The target is a SprT-like domain-containing protein from a Marine Group I thaumarchaeote, or possibly one domain of it.

Target sequence: MRSFKEYPEAIEVRDAKKVFTALQAMYSKLPKFPLVFKNLQTSKNLDKRGGGYLETSKLKGGKVIFVDKMIIDDSGLGSFEPDYAVVHEFAHVILAVTKGDLGHNKKHADLTYKLAQKFGLA

The site spans the target's Gly76–Glu81 loop, helical stretches bearing Tyr84, His88, Ala109 and Tyr113, and a loop around Arg49. The binder is a nanobody, numbered sequentially rather than by an antibody scheme.

Starting binder: QVQLQESGGGLVQAGGSLRLSCKASGIILRINTTTWYRQAPGKERELVALIRVSGNIKTVDSVKGRFTISRDNVQNTVYLEMNNLKPEDTAVYYCNALRFDTYEHYWGQGTQVTVSS

Structure prediction before any mutation:
Amino acid sequence: MRSFKEYPEAIEVRDAKKVFTALQAMYSKLPKFPLVFKNLQTSKNLDKRGGGYLETSKLKGGKVIFVDKMIIDDSGLGSFEPDYAVVHEFAHVILAVTKGDLGHNKKHADLTYKLAQKFGLA
Amino acid sequence: QVQLQESGGGLVQAGGSLRLSCKASGIILRINTTTWYRQAPGKERELVALIRVSGNIKTVDSVKGRFTISRDNVQNTVYLEMNNLKPEDTAVYYCNALRFDTYEHYWGQGTQVTVSS
């Protein structure tokens, strides 16, 4: 097995960027937004590790959700590998923009699974 | 929905070995990551090792070369092989499974590992 820090993290980030690019192309009618990688692990609370999240906004008095950026953990210790995390968060983007829904519900779970299958991740 | 059962803990002398098992049952096809944590008395819970559905593993530096995580997909069991055990490895060891579609974590009850000098 190759070195832990070099092989898993670098390859996972490249694969996550490819998944993100493909998803933006598949959903080209959605507004575009940047993908950002960050170390999201905190040493204080490892059992609440995040794989990623969305920064979103709304206009005053509006119901429309805008996605400002997607942030994905690149520590190697997050909830998911970065490519799974991209799929999970992109399912949120789709439902947020089309349905105004950011929840973890059956619609999000089913969409995440379908998208993961397209990339051989499920 | 997902049930985890740890086993294999016990009392061992320093330098000894143990193999922990985390057997999963229920809706296991959606599990992305299985993680071993440990918590010593008065300490915060800490990650030890994880294995992802892809087969990728991560192991924290403090146990590298001594602990090995592995998975048996026929038995639906994740193992933590612990070698060259030290008194500082004394803790309750917990297994955690994470679903990729809901971000939900499932925990076992824990198994005690005690390493005497």

Every structure and binding effect here is a model prediction, not an experimental finding. Each round alters the best design so far and is compared with it. Changed residues are the binder's, and the partners they touch are the target's.

Round 1 combines R52K, F100S and D101M. In CDR2, Arg52 hydrogen-bonds to the backbone of Gly76, Gly78 and Phe80. In CDR3, Phe100 nestles among Phe80, Tyr84 and Tyr113, while Asp101 touches Ala109. How does this variant compare?

Prediction: It probably underperforms the starting design. No reliable pose emerges. Losing Phe100's ring is a plausible cause, though no change is isolated.

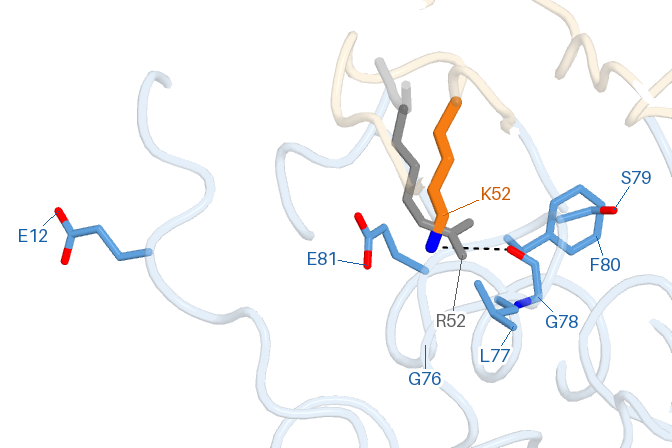
R52K near target Gly76, Gly78 and Phe80, with the old side chain gray, the new one orange and target residues blue. Here and below, any dashes link polar atoms that lie close in one sampled model; the description keeps to bonds found in a majority of the models.

Round 2 makes T33N and V53T. Thr33 in CDR1 hydrogen-bonds to the Ser79 backbone, and Val53 in CDR2 rests against Tyr84. What is the consequence for binding?

Prediction: Reduced binding. The placement is uncertain. Asparagine may misalign the hydrogen bond, or threonine may be too polar beside Tyr84.

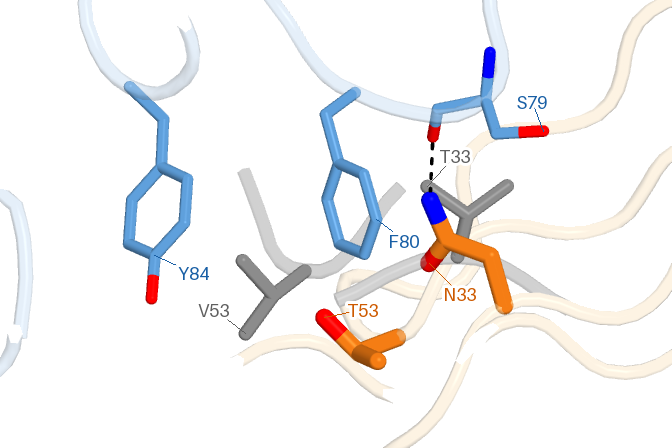
T33N and V53T near target Ser79, Phe80 and Tyr84.

Round 3 makes R52Y. Besides its backbone bonds, Arg52 lies against Phe80 and Glu81. Does this change reduce binding?

Prediction: No, it increases it, and R52Y is carried forward. Tyrosine keeps the packing and the bonds to Gly76 and Gly78, though not the bond to Phe80, and binder Trp107 leaves Asp47. A rigid ring may cover this loop at less cost in flexibility.

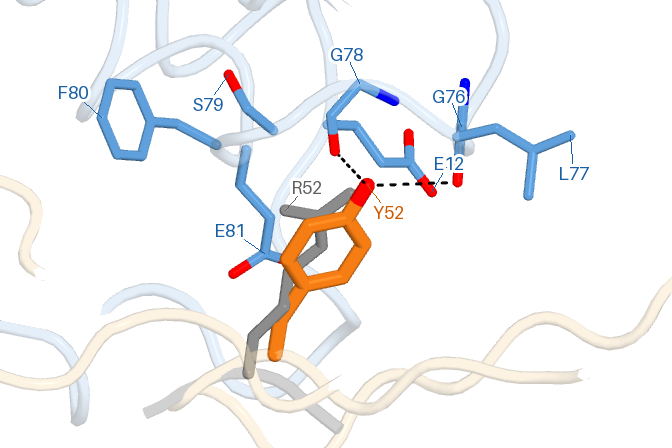
R52Y beside the target's Gly76–Glu81 loop.

Round 4 makes L98W in CDR3, where leucine sits against Ser79 and Phe80. What happens to affinity?

Prediction: Affinity falls sharply. The model cannot place the binder confidently, perhaps because tryptophan is too bulky for this space.

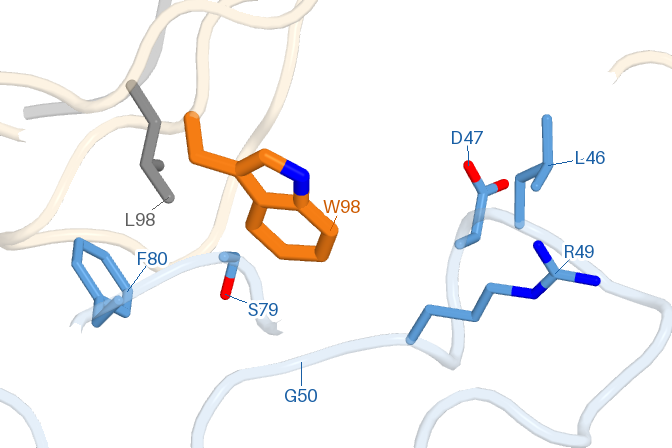
L98W near target Arg49, Ser79 and Phe80.

Round 5 makes Y52F, removing the hydroxyl from a residue bonded to Gly76 and Gly78. Does this leave binding unchanged?

Prediction: Yes, about unchanged, and Tyr52 stays. The hydrogen bonds vanish while packing against Phe80 and Glu81 persists, suggesting that the ring matters more than its hydroxyl.

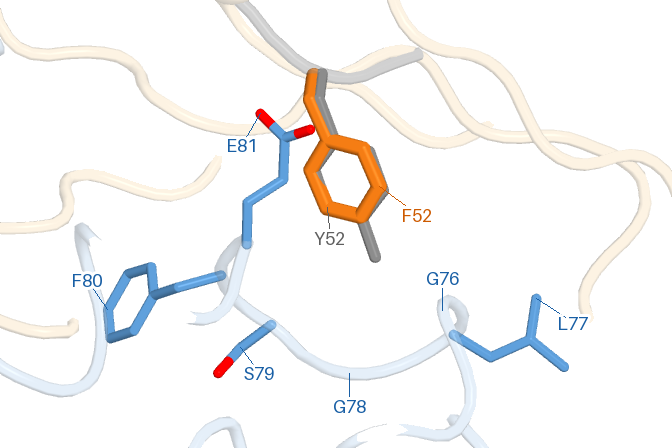
Y52F near target Gly76, Gly78, Phe80 and Glu81.

Round 6 pairs V53P and I57T in CDR2. Val53 touches Tyr84, and Ile57 has no lasting partner. Would this count as affinity maturation?

Prediction: Yes, it matures affinity substantially, and both changes are kept. Pro53 touches Phe80 as well as Tyr84, while Thr57 still has no partner. In CDR1, Ile31 gains Tyr113 and Ala122 and Thr33 gains Phe80, as Arg30 and Asn32 give up their packing. Proline may stiffen CDR2 in a useful shape, but Thr57 could also contribute indirectly.

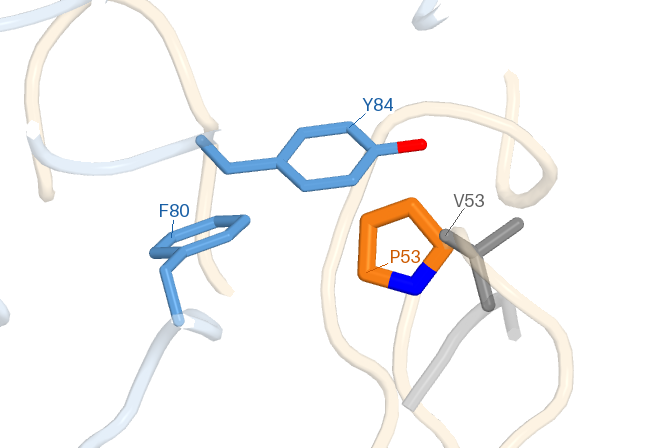
V53P near target Phe80 and Tyr84.

Round 7 makes Y52N and K58S in CDR2. Tyr52 now bonds to Gly78 and covers Ser79, Phe80 and Glu81, while Lys58 grazes Gly76. How does this pair compare with the best design so far?

Prediction: It probably underperforms by a wide margin, with no dependable pose. Asparagine may be too small to cover the loop, although K58S may share responsibility.

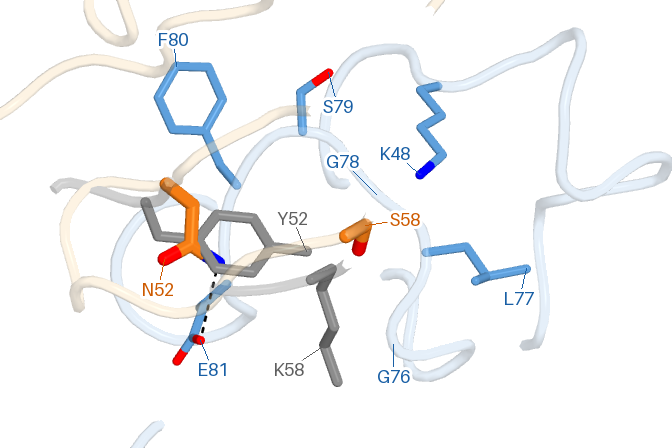
Y52N and K58S near the target's Gly76–Glu81 loop.

Round 8 makes Y52K alone, replacing the ring that lies over Ser79, Phe80 and Glu81. What is the consequence for binding?

Prediction: Reduced binding. Lysine keeps the same partners, and binder Asn56 gains a bond to Glu12, so the contacts do not explain the loss. A thin, flexible chain may simply fit less snugly.

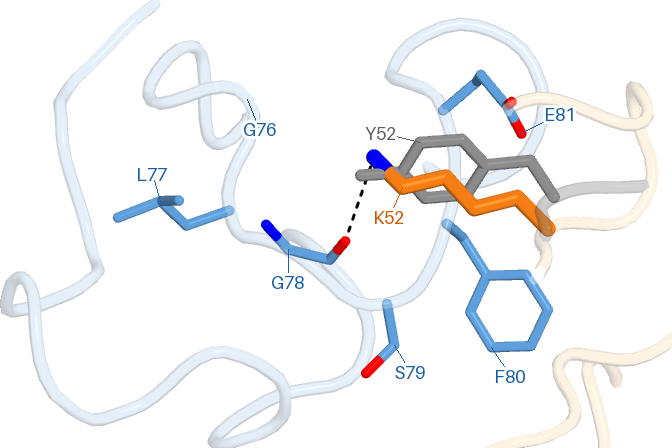
Y52K near target Gly78, Ser79, Phe80 and Glu81.

Round 9 combines N32E and Y103L. Asn32 in CDR1 brushes Phe80 and Tyr113, and Tyr103 in CDR3 leans on Phe80 and His88. Does this reduce binding?

Prediction: Yes, it reduces it greatly. No convincing pose forms. Either a lost ring or a new charge near aromatic residues could be responsible.

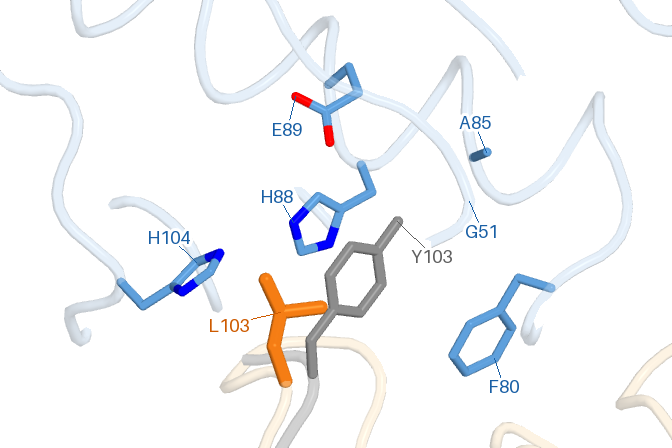
Y103L laid onto the earlier design's pose, near target Phe80, His88 and His104.

Round 10 makes R30Q in CDR1 and R99G in CDR3. Arg30 only skims Leu121 and Ala122, and Arg99 only skims Phe80. What happens to affinity?

Prediction: Affinity falls steeply. Neither new residue holds a contact, and the binder shifts. Its Thr35 and Tyr37 bond to Arg49 and Asn32 meets Phe80, but Ile31 and Thr33 lose the packing gained in round 6. The arginines may support loop shape, and glycine could loosen CDR3.

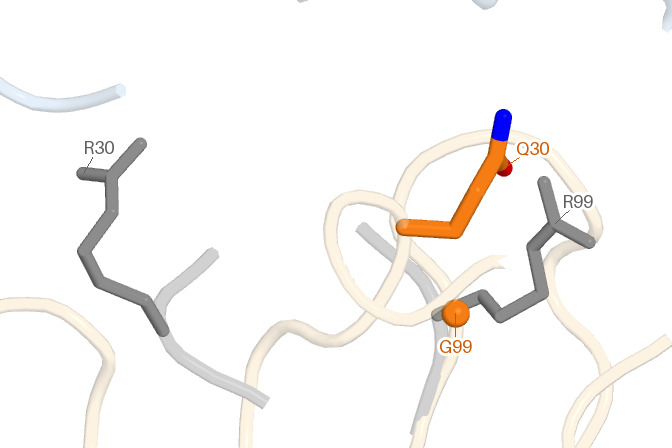
R30Q and R99G with the old binder laid onto the new pose, where no target residue is close enough to draw.

Round 11 makes Y103F, taking the hydroxyl off the ring that meets Phe80 and His88. Is binding unchanged?

Prediction: No, binding goes down. Phenylalanine keeps both partners and adds Gly50, and binder Lys58 bonds to Gly76. These contacts leave the decline unexplained, though the hydroxyl may suit the polar surroundings near Glu89.

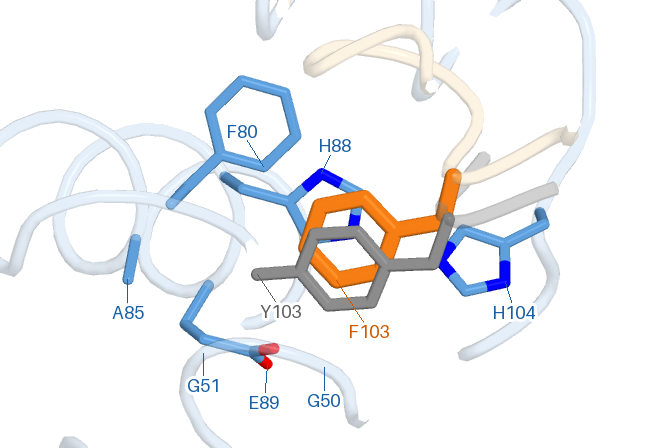
Y103F near target Gly50, Phe80, His88 and Glu89.

Round 12 combines N56K and D101Y. Asn56 in CDR2 hydrogen-bonds to Glu81. Asp101 touches Ala109 and Tyr113 and bonds through its backbone to His108. Would this mature affinity?

Prediction: No, it erodes affinity. Lys56 trades Glu81 for a salt bridge with Glu12, and Tyr101 adds Thr112. However, binder Ile31 loses Tyr113 and Ala122, and Tyr52 loses Ser79, which may outweigh these and other gains.

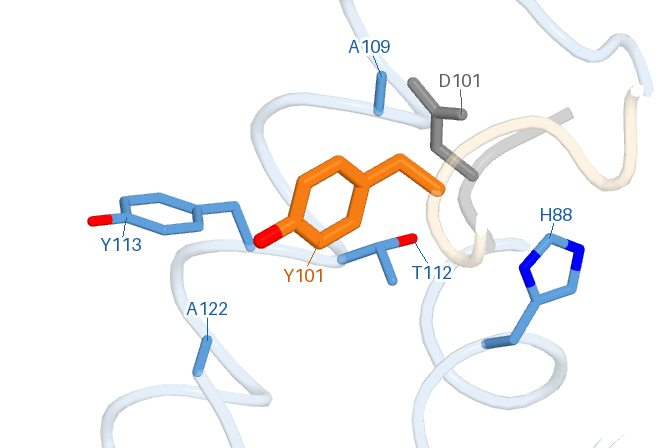
D101Y near target Ala109, Thr112 and Tyr113.

Round 13 makes T33Y, Y52T and D101Y. Thr33 bonds to Ser79 and touches Phe80, Tyr52 covers the same loop, and Asp101 meets Ala109 and Tyr113. How does this variant compare?

Prediction: It probably falls far short of the best design so far. Its pose is unresolved. Since round 12 retains a pose with D101Y, crowding at position 33 or lost coverage at 52 seems the likelier cause.

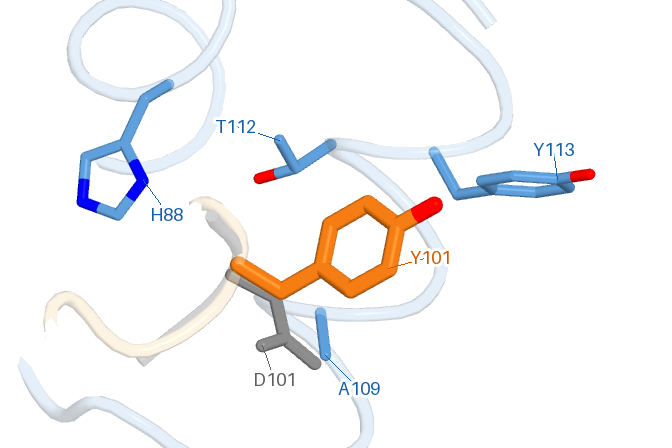
D101Y near target His88, Ala109, Thr112 and Tyr113.

Round 14 combines Y52R, L98M and F100L. Tyr52 and Leu98 both touch Ser79 and Phe80, while Phe100 fills a pocket that includes Phe80, Tyr84, Val87, His88 and Tyr113. What follows for binding?

Prediction: Greatly reduced binding, without a trustworthy pose. The starting design docks with Arg52, so suspicion falls on CDR3, where leucine may underfill the pocket.

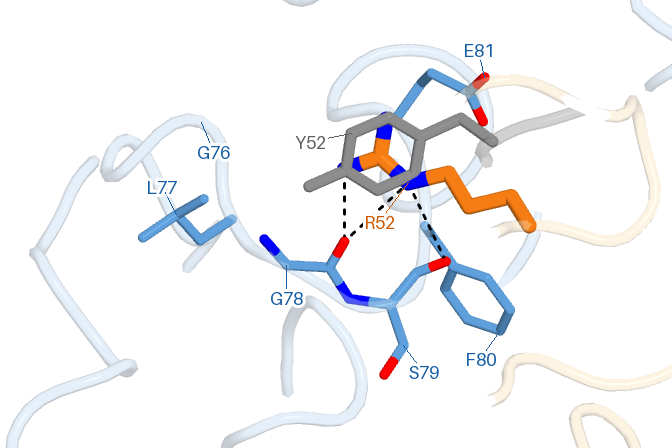
Y52R beside the target's Gly76–Glu81 loop.

Round 15 makes Y52H, D101Q and T102H. Tyr52 covers Ser79 to Glu81, Asp101 meets Ala109 and Tyr113, and neighbouring Thr102 touches His104 and bonds to it through the backbone. Does this reduce binding?

Prediction: Yes, it reduces it. The binder shifts. Gln101 adds Thr112, but His102 loses the His104 bond, and His52 bonds to Gly76 while packing only against Glu81. Binder Thr33 and Pro53 also leave Phe80, so poorer coverage of that ring is a likely factor.

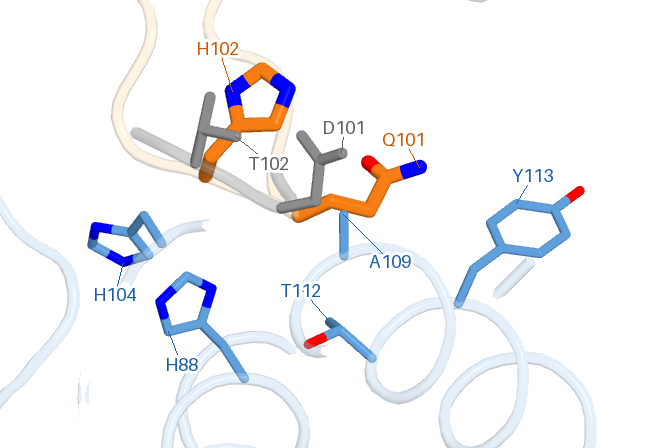
D101Q and T102H near target His104, Ala109, Thr112 and Tyr113.

Round 16 pairs P53Y and S54L. Pro53 rests against Phe80 and Tyr84, and Ser54 hydrogen-bonds to Glu81. What happens to affinity?

Prediction: Affinity drops heavily, and no clear pose remains. Both replacements are bulkier, and leucine's side chain cannot bond to Glu81, so crowding and a lost polar partner may both count.

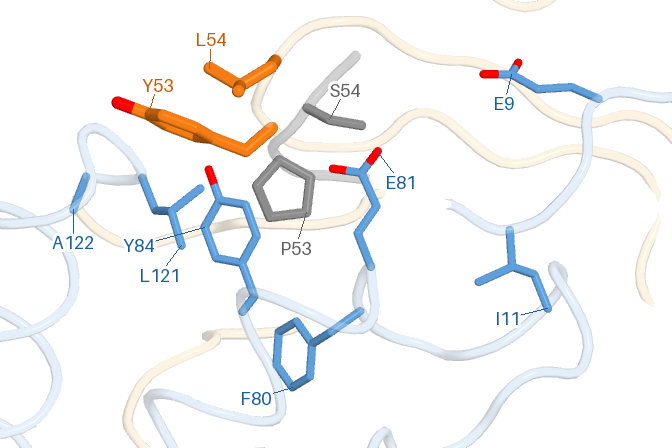
P53Y and S54L near target Phe80, Glu81 and Tyr84.

Round 17 makes S54I and Y103D, replacing the serine bonded to Glu81 and the ring against Phe80 and His88. Is binding unchanged?

Prediction: No, binding goes far down. The docking is uncertain. Isoleucine lacks serine's hydroxyl, while aspartate removes a ring and may bring negative charge near Glu89. Either could hurt.

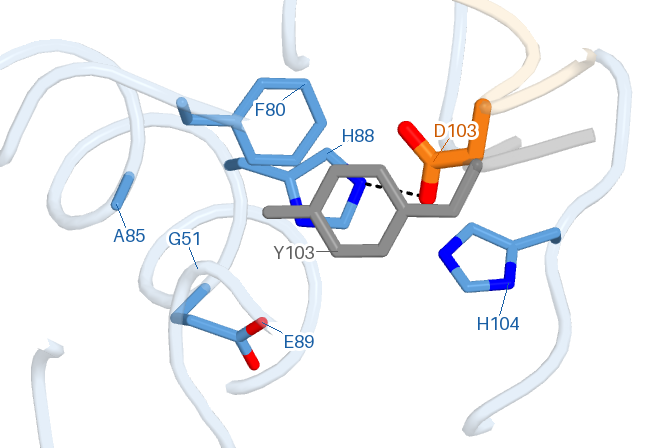
Y103D near target Phe80, His88 and Glu89.

Round 18 combines N32Y, L50V and L98F. Asn32 lightly touches Phe80 and Tyr113, Leu50 in CDR2 meets Leu46, and Leu98 meets Ser79 and Phe80. Would this mature affinity?

Prediction: No, it erodes affinity severely, leaving no credible pose. As in round 4, an aromatic residue at 98 may crowd the target, although the other changes cloud that reading.

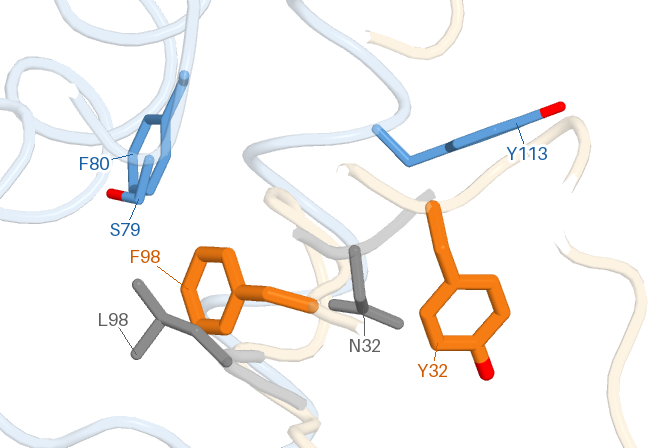
L98F and N32Y near target Ser79, Phe80 and Tyr113.

Round 19 makes Y52R, D101N and H105Q. Tyr52 bonds to Gly78 and covers Ser79 to Glu81, Asp101 meets His108, Ala109 and Tyr113, and His105 in CDR3 touches Asp47 and bonds to its backbone. How does this variant compare?

Prediction: It probably outperforms the best design so far, and all three changes are kept. Arg52 preserves the packing, bonds to Gly76 and forms a salt bridge with Glu12. Asn101 bonds to the Ala109 backbone and touches Thr112, while Gln105 merely grazes Arg49. Binder Ser54 engages Glu81 more closely as Asn56 lets go. Arginine's flat, charged tip may suit the remodelled CDR2, but no single change can claim the gain.

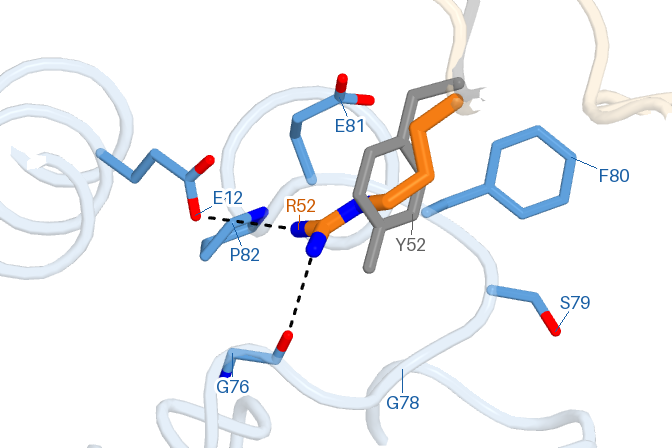
Y52R near target Glu12, Gly76, Phe80 and Glu81.

The round 19 design is the best overall, with a confidently modelled interface and far better predicted binding than the start. Position 52 has returned to arginine, so the net changes are V53P, I57T, D101N and H105Q.

Final binder: QVQLQESGGGLVQAGGSLRLSCKASGIILRINTTTWYRQAPGKERELVALIRPSGNTKTVDSVKGRFTISRDNVQNTVYLEMNNLKPEDTAVYYCNALRFNTYEQYWGQGTQVTVSS

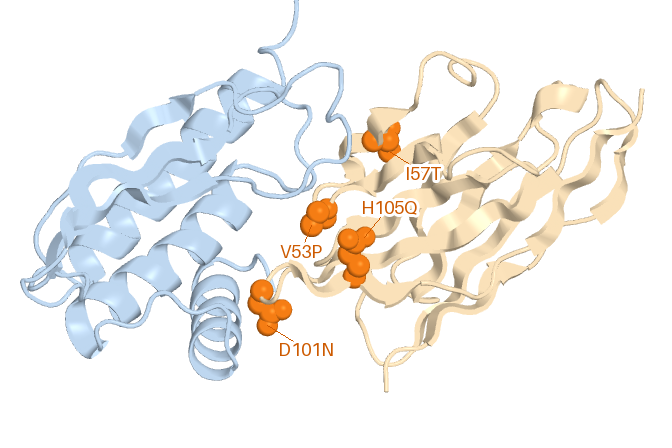
The final complex, with the target pale blue, the binder pale orange and side chains that differ from the start as orange spheres.

The predictions favor a binder that surrounds target Phe80 with Thr33, Pro53, Leu98, Phe100, Tyr103 and a large, flat-ended side chain at 52. Tyrosine or phenylalanine serves at that position, as does arginine reaching Glu12 in the final design, whereas lysine does less well. Tyrosine is preferred to phenylalanine at 103, and leucine to tryptophan at 98.

On the less direct evidence of combined changes, the predictions also favor Pro53 together with Thr57, a small hydrogen-bonding residue at 54 facing Glu81, phenylalanine at 100 in the aromatic pocket, asparagine at 101 against Ala109, and Ile31 packed against Tyr113 and Ala122. They argue against adding bulk at 33, 53 or 98, putting greasy side chains at 54, shrinking 52, 100 or 103, and replacing Arg30 and Arg99 together merely because they make little contact.